# Fitting a minibinder to an IS200-like transposase domain

An aspartate sits on a strand of our target, a bacterial IS200-like transposase domain-containing protein, with a second aspartate close by. Around this acidic spot lie proline-bearing loops and a helix that mixes phenylalanines with charged side chains.

The target sequence: MRYRRAKIAGGTYFFTLVTYQRQPFLTQSENIEQLRIAFRTVKAKHPFDIDAIVILPDHLHCLLTLPAEDFDYSTRWRLIKGHFSRHCQISPSQFVSPSRQKKQEKTIWQRRFWEHYIRNEEDFKRHFDYIHFNPVKHGLVDTVKDWEYSSFHRCVAEGIYSEDWGIKENISFDGLSVGE

The starting minibinder, 94 residues long: MKLKFTSKKLLKLKGKVTYILKASGKIVVVRITRIDKNSAHILIMSSSGAVSKTESGINKKKELKKFVRIVYKEIKKFLKKKKLKFEKIIKVIK

Backbone model:
Amino acid sequence: MRYRRAKIAGGTYFFTLVTYQRQPFLTQSENIEQLRIAFRTVKAKHPFDIDAIVILPDHLHCLLTLPAEDFDYSTRWRLIKGHFSRHCQISPSQFVSPSRQKKQEKTIWQRRFWEHYIRNEEDFKRHFDYIHFNPVKHGLVDTVKDWEYSSFHRCVAEGIYSEDWGIKENISFDGLSVGE
Amino acid sequence: MKLKFTSKKLLKLKGKVTYILKASGKIVVVRITRIDKNSAHILIMSSSGAVSKTESGINKKKELKKFVRIVYKEIKKFLKKKKLKFEKIIKVIK
Repeated sequence: MRYRRAKIAGGTYFFTLVTYQRQPFLTQSENIEQLRIAFRTVKAKHPFDIDAIVILPDHLHCLLTLPAEDFDYSTRWRLIKGHFSRHCQISPSQFVSPSRQKKQEKTIWQRRFWEHYIRNEEDFKRHFDYIHFNPVKHGLVDTVKDWEYSSFHRCVAEGIYSEDWGIKENISFDGLSVGE
Repeated sequence: MKLKFTSKKLLKLKGKVTYILKASGKIVVVRITRIDKNSAHILIMSSSGAVSKTESGINKKKELKKFVRIVYKEIKKFLKKKKLKFEKIIKVIK
């Protein structure tokens, strides 16, 4: 069955965006900076709040909350992806023609992104925890605290997580569809 | 259980304010974010759950006071649902 795409004004949404062919360039320092700039630039004209985020080499997950009376996450992602694609550093092995510059967005990101409207507090917490545990799930680090490109560190400073949260425990996300 | 969050503070809020609370020995984070001139986001989190709500109309004096009441109501509701008894404010991050 097709997943239901809900457009709820003022809603909180979970998103997964994946690079084209899962190329692992997102966490290079120049590209992290360009992602930060892209989010900031788009947020200035199309406001949103980032509740949680993690950036892995080939994908990112986040929880975003839209303003009241606004349901347009699609325009936000189109603009964020476009801004990043124009400024990111990718392998020079790809040649670039004038027509390919317009198509560069398609060669940086997979065309579709995963979206899930957060329905209740349990749903929020499960996705929130999934975001922060994700680098351990993918075997990139042994402990969540060792992954730099994560909102986890802010959450530790706030006291939501202990610093040693998520150390290879039996943490289950059974039944959670996250689009990766 | 007084955060000293007022309509005057909401009117001046340009980004977010975070209250870190202690309740029944557990941490509860309350974050209020002005998403734009008309909207604010209320996020309440603990190790056992979270509530996320967006409210509109916060650019008018009467509605600012209503929003402040909603913030306190949502905190009380969250604490009651999680069986947590408020103790103190640990920290405020602006």

Every structure and binding effect described here is computed, with nothing measured.

The binder meets the target mainly with its strands. Its H41 and T33 hydrogen-bond to that first aspartate, target D49, while its L43, M45 and A50 cover the patch formed by target F124 and F128. Each round mutates the current lead, the best design so far. Residues belong to the binder unless marked as the target's.

## The aspartate pair and the aromatic helix

Round 1 makes H41K on strand 3, and the variant is predicted to outperform the starting design by a wide margin. Histidine hydrogen-bonds to target D49 and rests against target T65. Lysine forms salt bridges with target D49 and D51 and adds a hydrogen bond to that threonine. Its reach and dependable positive charge probably suit the acids well enough to outweigh losses elsewhere, including hydrogen bonds from T33 and S52. This becomes the current lead.

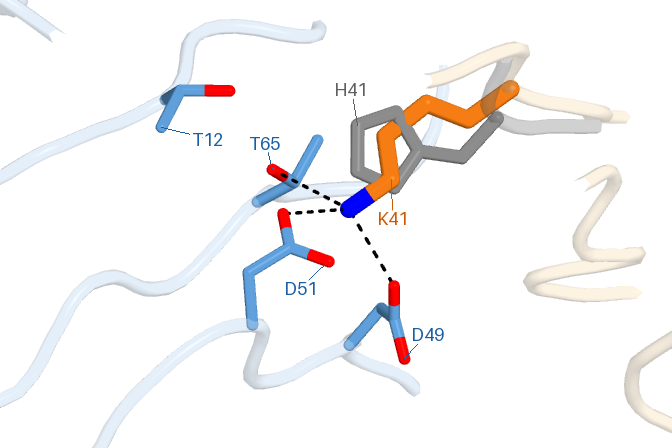
H41K beside target T12, D49, D51 and T65, with the old side chain gray, the new one orange and target residues blue. The close-ups each come from a single predicted structure, whose polar contacts are dashed; the text counts only contacts that most of the models share.

Round 2 combines K41G, A50L and I93E, which appear highly detrimental to predicted binding. The model cannot place the variant reliably. Glycine removes the side chain that pairs with the target aspartates, a likely cost, though it cannot be separated from the bulkier leucine near target F124 or the new acid near target E158. The lead stays.

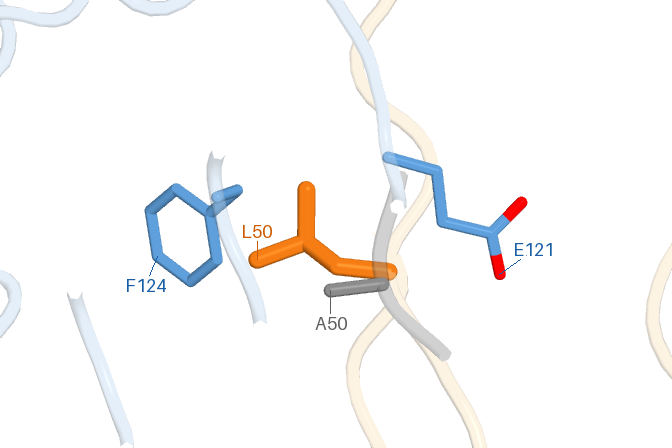
A50L with target E121 and F124.

In round 3, once S46F and G49W are introduced, the design becomes a tighter binder in the prediction. On strand 4, glycine only grazes target K125, whereas tryptophan lies across target E121, E122 and K125. F46 finds no consistent partner, and S48 gains contacts with target K125 and F128. The broad indole may help by covering more of the helix, but neither mutation is tested alone. Both carry forward.

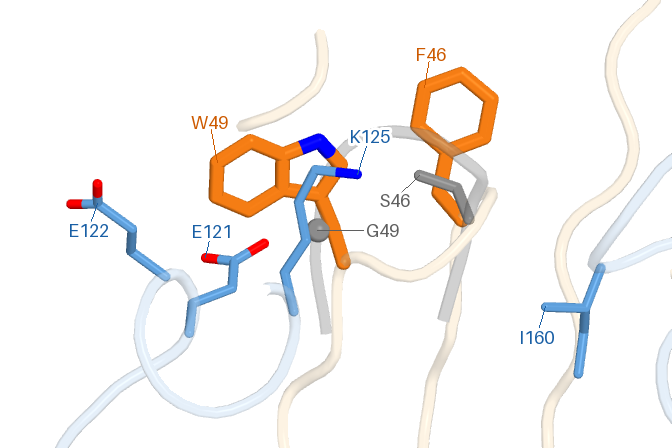
G49W and S46F with target E121, E122, K125 and I160.

## Along the target's loops

Round 4 brings D36E and K81M, and with them the modelled association seems to deteriorate sharply. Either acid at position 36 leans on target P47 and P67, while methionine gives up the salt bridge from K81 to target E121. The lost charge or the longer acid could be responsible, and neither mutation is kept.

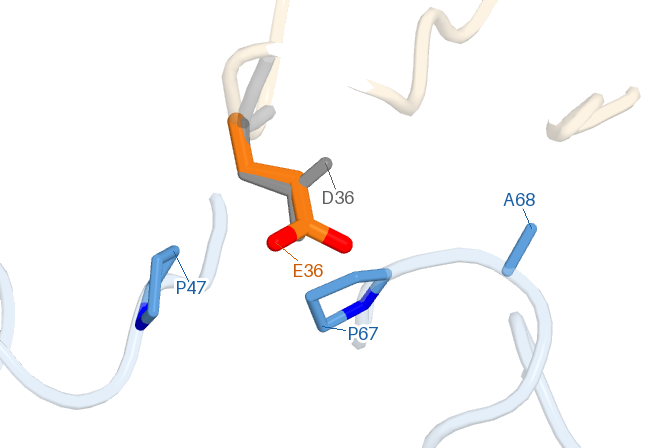
D36E with target P47, P67 and A68.

In round 5's variant, carrying I35L, K41N and A50L, the computed bond with the target is much weaker than in the current lead. No dependable bound arrangement emerges. In the lead, I35 nestles against target P47, F48 and P67, a fit leucine might disturb. Short, neutral asparagine cannot reproduce lysine's salt bridges, and leucine at position 50 is again a suspect.

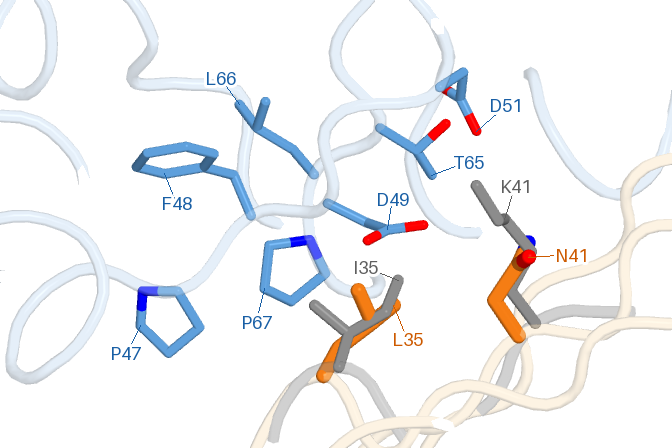
I35L and K41N with target P47, F48, D49, D51, T65 and P67.

Round 6 makes T54D on strand 4, and predicted binding falls far short of the current lead's. Threonine sits against target A68, but the aspartate variant has no convincing docked position. A plausible reason is that a carboxylate is costly to strip of water beside a small, nonpolar side chain.

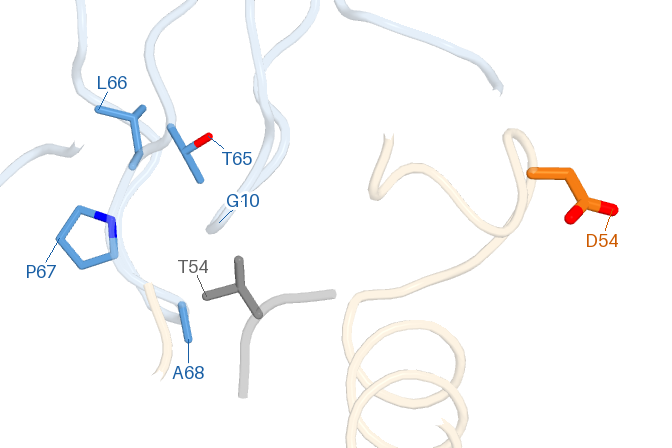
T54D overlaid on the lead's pose, with target G10, T65, L66, P67 and A68.

Round 7 combines T18I, S47Q and T54V, which appear beneficial to predicted binding. Valine keeps threonine's branched shape, trades its hydroxyl for a methyl, and touches target G10 as well as A68. I18 settles against target E158, which T18 hardly reaches, while position 47 still only skims target I160. Better nonpolar contact is a reasonable explanation, though the credit is shared. All three enter the lead.

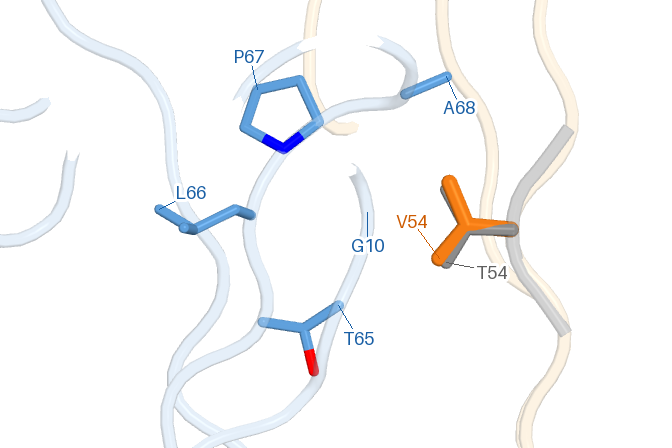
T54V with target G10, T65, L66, P67 and A68.

In round 8, once K16L, D36N and A50Q are introduced, the design is expected to be a far weaker binder. Position 16 stays unengaged, and N36 keeps the contacts with target P47 and P67. Q50 extends from target F124 to F128, while M45 and S48 lose their hold on that second ring and S48 loses its hydrogen bond to target K125. Glutamine may be crowding its neighbours out.

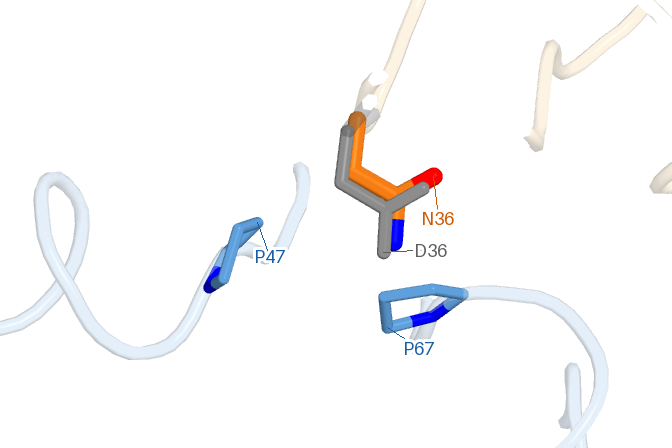
D36N with target P47 and P67.

With round 9's K41Y and S56V, the predicted association seems to deteriorate severely. The model settles on no trustworthy complex. S56 is only marginally in contact with target A68 and E69, so suspicion falls mainly on the tyrosine, which puts a bulky, neutral ring where lysine's charge meets the target aspartates.

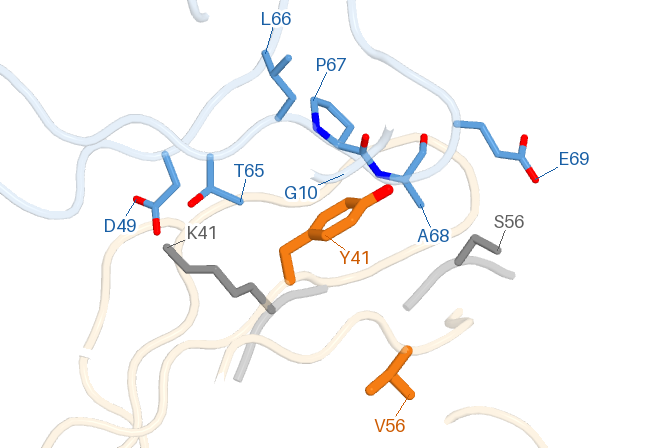
K41Y and S56V overlaid on the lead's pose, near target D49, T65, A68 and E69.

In round 10's variant, with E55Q, S56T and F78Y, the computed bond is about as strong as in the current lead. T56 gains a hydrogen bond to target E69, Y78 gains one to target E121, and position 55 remains peripheral. Such bonds may do little more than replace those made with water. The round 7 design remains the lead.

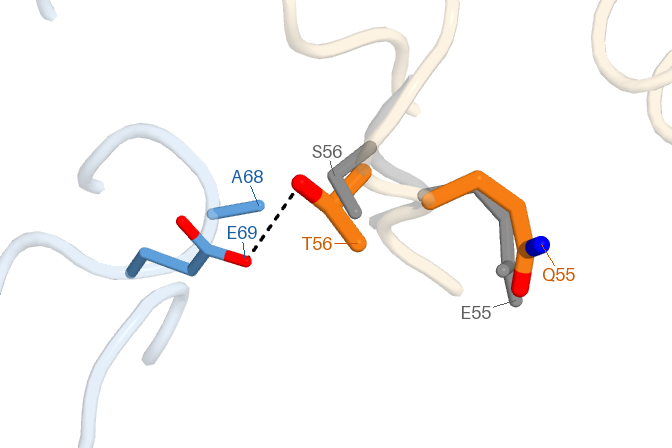
S56T and E55Q with target A68 and E69.

## Charged side chains around the hydrophobic patch

Round 11 makes K82R on the binder's second helix, and predicted binding parallels the current lead's. Arginine preserves the salt bridge to target E121, and V51 picks up a contact with the same glutamate. Either positive side chain seems to serve here, and the lead keeps lysine.

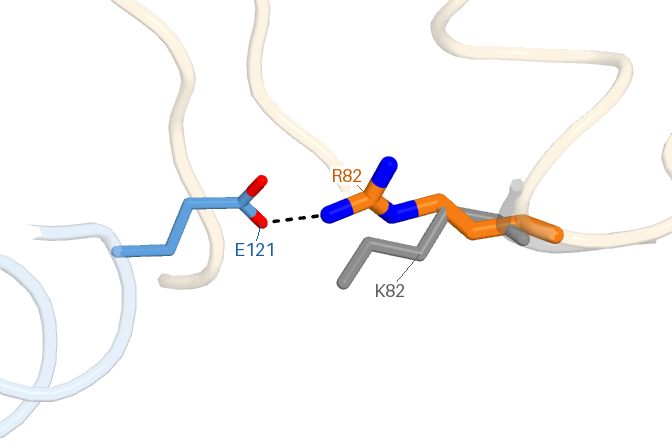
K82R with target E121.

Round 12 tries R31V on strand 2, which appears strongly detrimental to modelled binding. In the current lead, R31 forms a salt bridge with target D49 despite lying near the positive target R154. With valine, no reliable binding mode is found. The attraction to the aspartate probably matters more than any relief from that repulsion.

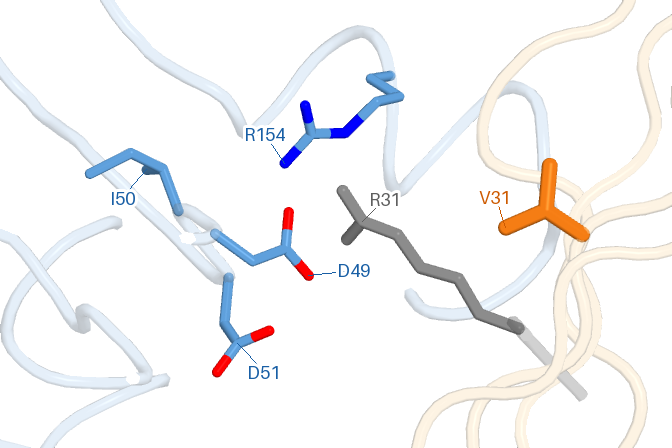
R31V overlaid on the lead's pose, with target D49, I50, D51 and R154.

Once round 13 introduces M45L on strand 3, the binder is predicted to be neither tighter nor weaker. Leucine, like methionine, presses against target F124, F128 and I160. This greasy patch seems to accept either similarly sized hydrophobic side chain. Methionine stays.

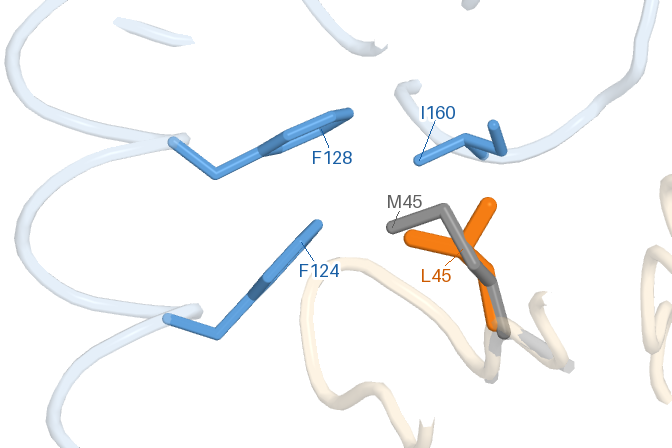
M45L with target F124, F128 and I160.

With K81L in round 14, the computed association seems to hold. In this lead, K81 only brushes target E121, so leucine has little to lose by making no lasting contact. The charge looks dispensable here, which cautions against blaming round 4 on K81M alone, although the lysine does form a salt bridge in that earlier lead. K81L is not adopted.

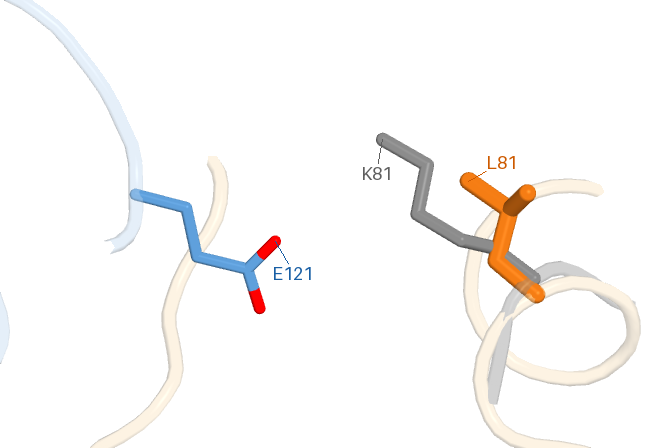
K81L with target E121.

In round 15's K16M variant, the predicted bond with the target is about as strong as in the current lead. This strand 1 lysine pairs with target D49 in the starting design but has no regular partner by now, and methionine scarcely reaches that aspartate. Little is exchanged, and the lead stands.

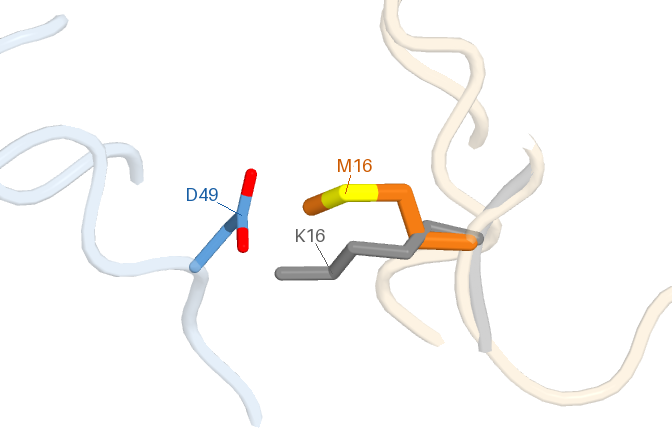
K16M with target D49.

## Facing the target's helices

Round 16 combines D36S, W49G and A50G, and the variant's modelled binding matches the current lead's. S36 retains target P47 but loses P67, and the glycines give up most of the contact with the target helix around F124. Meanwhile, the Q47 backbone hydrogen-bonds to target K125 and V51 meets target E121, which may compensate. Tryptophan is apparently not essential in this combination, though the lead retains it.

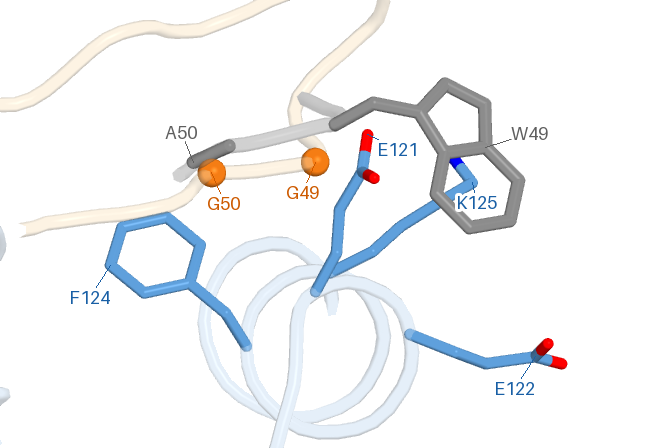
W49G and A50G with target E121, E122, F124 and K125.

Round 17 makes A50P, which appears very harmful to predicted binding. Proline still touches target F124 and also reaches target E121, but that glutamate loses its contact with W49 and its salt bridge with K82. I27 also parts from target G159. Proline restricts the backbone and lacks an amide hydrogen, so it probably distorts strand 4.

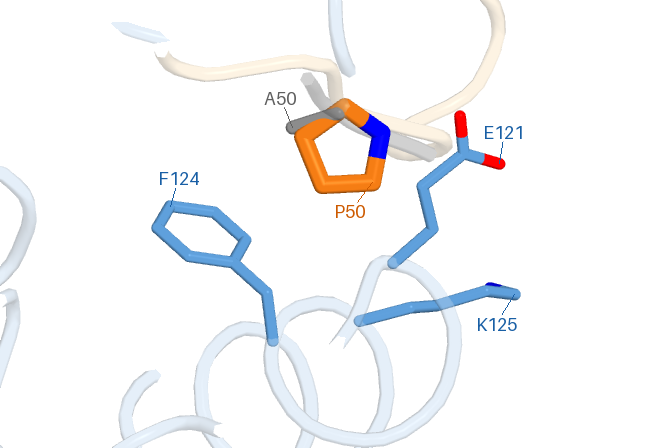
A50P with target E121, F124 and K125.

Once round 18 introduces I18R on strand 1, the binder is expected to be neither tighter nor weaker. Arginine keeps isoleucine's contact with target E158 and adds a salt bridge to it, but also brings positive charge near target R154. Attraction and repulsion may roughly cancel, and isoleucine stays.

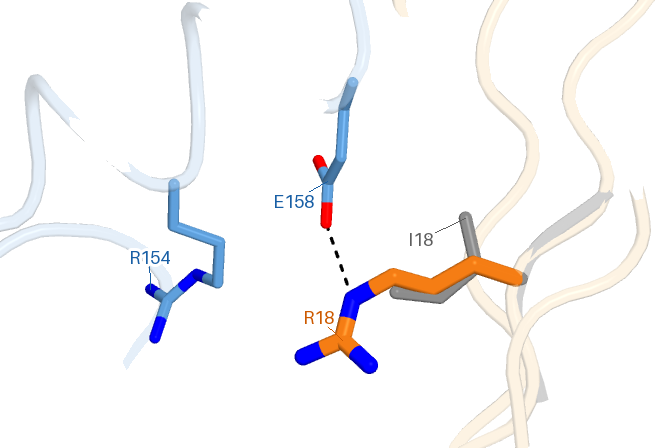
I18R with target R154 and E158.

## The whole interface

The best design overall is the round 7 lead, carrying T18I, H41K, S46F, S47Q, G49W and T54V. It is predicted to bind far better than the start, and its interface is modelled with confidence.

Its sequence: MKLKFTSKKLLKLKGKVIYILKASGKIVVVRITRIDKNSAKILIMFQSWAVSKVESGINKKKELKKFVRIVYKEIKKFLKKKKLKFEKIIKVIK

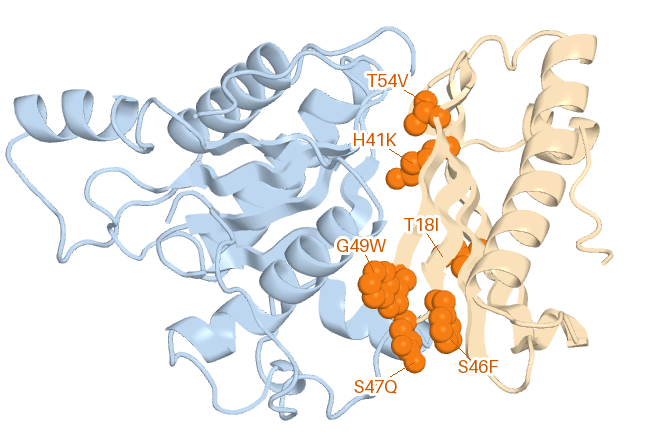
The final complex, with the target pale blue, the binder pale orange and side chains that differ from the start as orange spheres.

Above all, the predictions favor long, positive side chains facing the target's aspartates: K41 for target D49 and D51, and R31 for target D49. Every variant that replaces K41 or R31 fares far worse. At position 82, lysine and arginine pair with target E121 about equally well.

Around those charges, the predictions favor nonpolar contact. Methionine or leucine at position 45 suits target F124, F128 and I160, with L43 alongside and I35 against the target prolines. Position 54 appears to want an uncharged side chain such as valine near target G10 and A68. Position 50 seems best kept small, since leucine and glutamine occur there only in much poorer combinations. W49 and I18 arrive with improvements, but each can be replaced without predicted loss in at least one variant.

The changes to avoid are removing the charge at 31 or 41, putting aspartate at 54, and placing proline in the strand at 50. Extra polar contacts to target E69, E121 or E158 bring no clear predicted gain.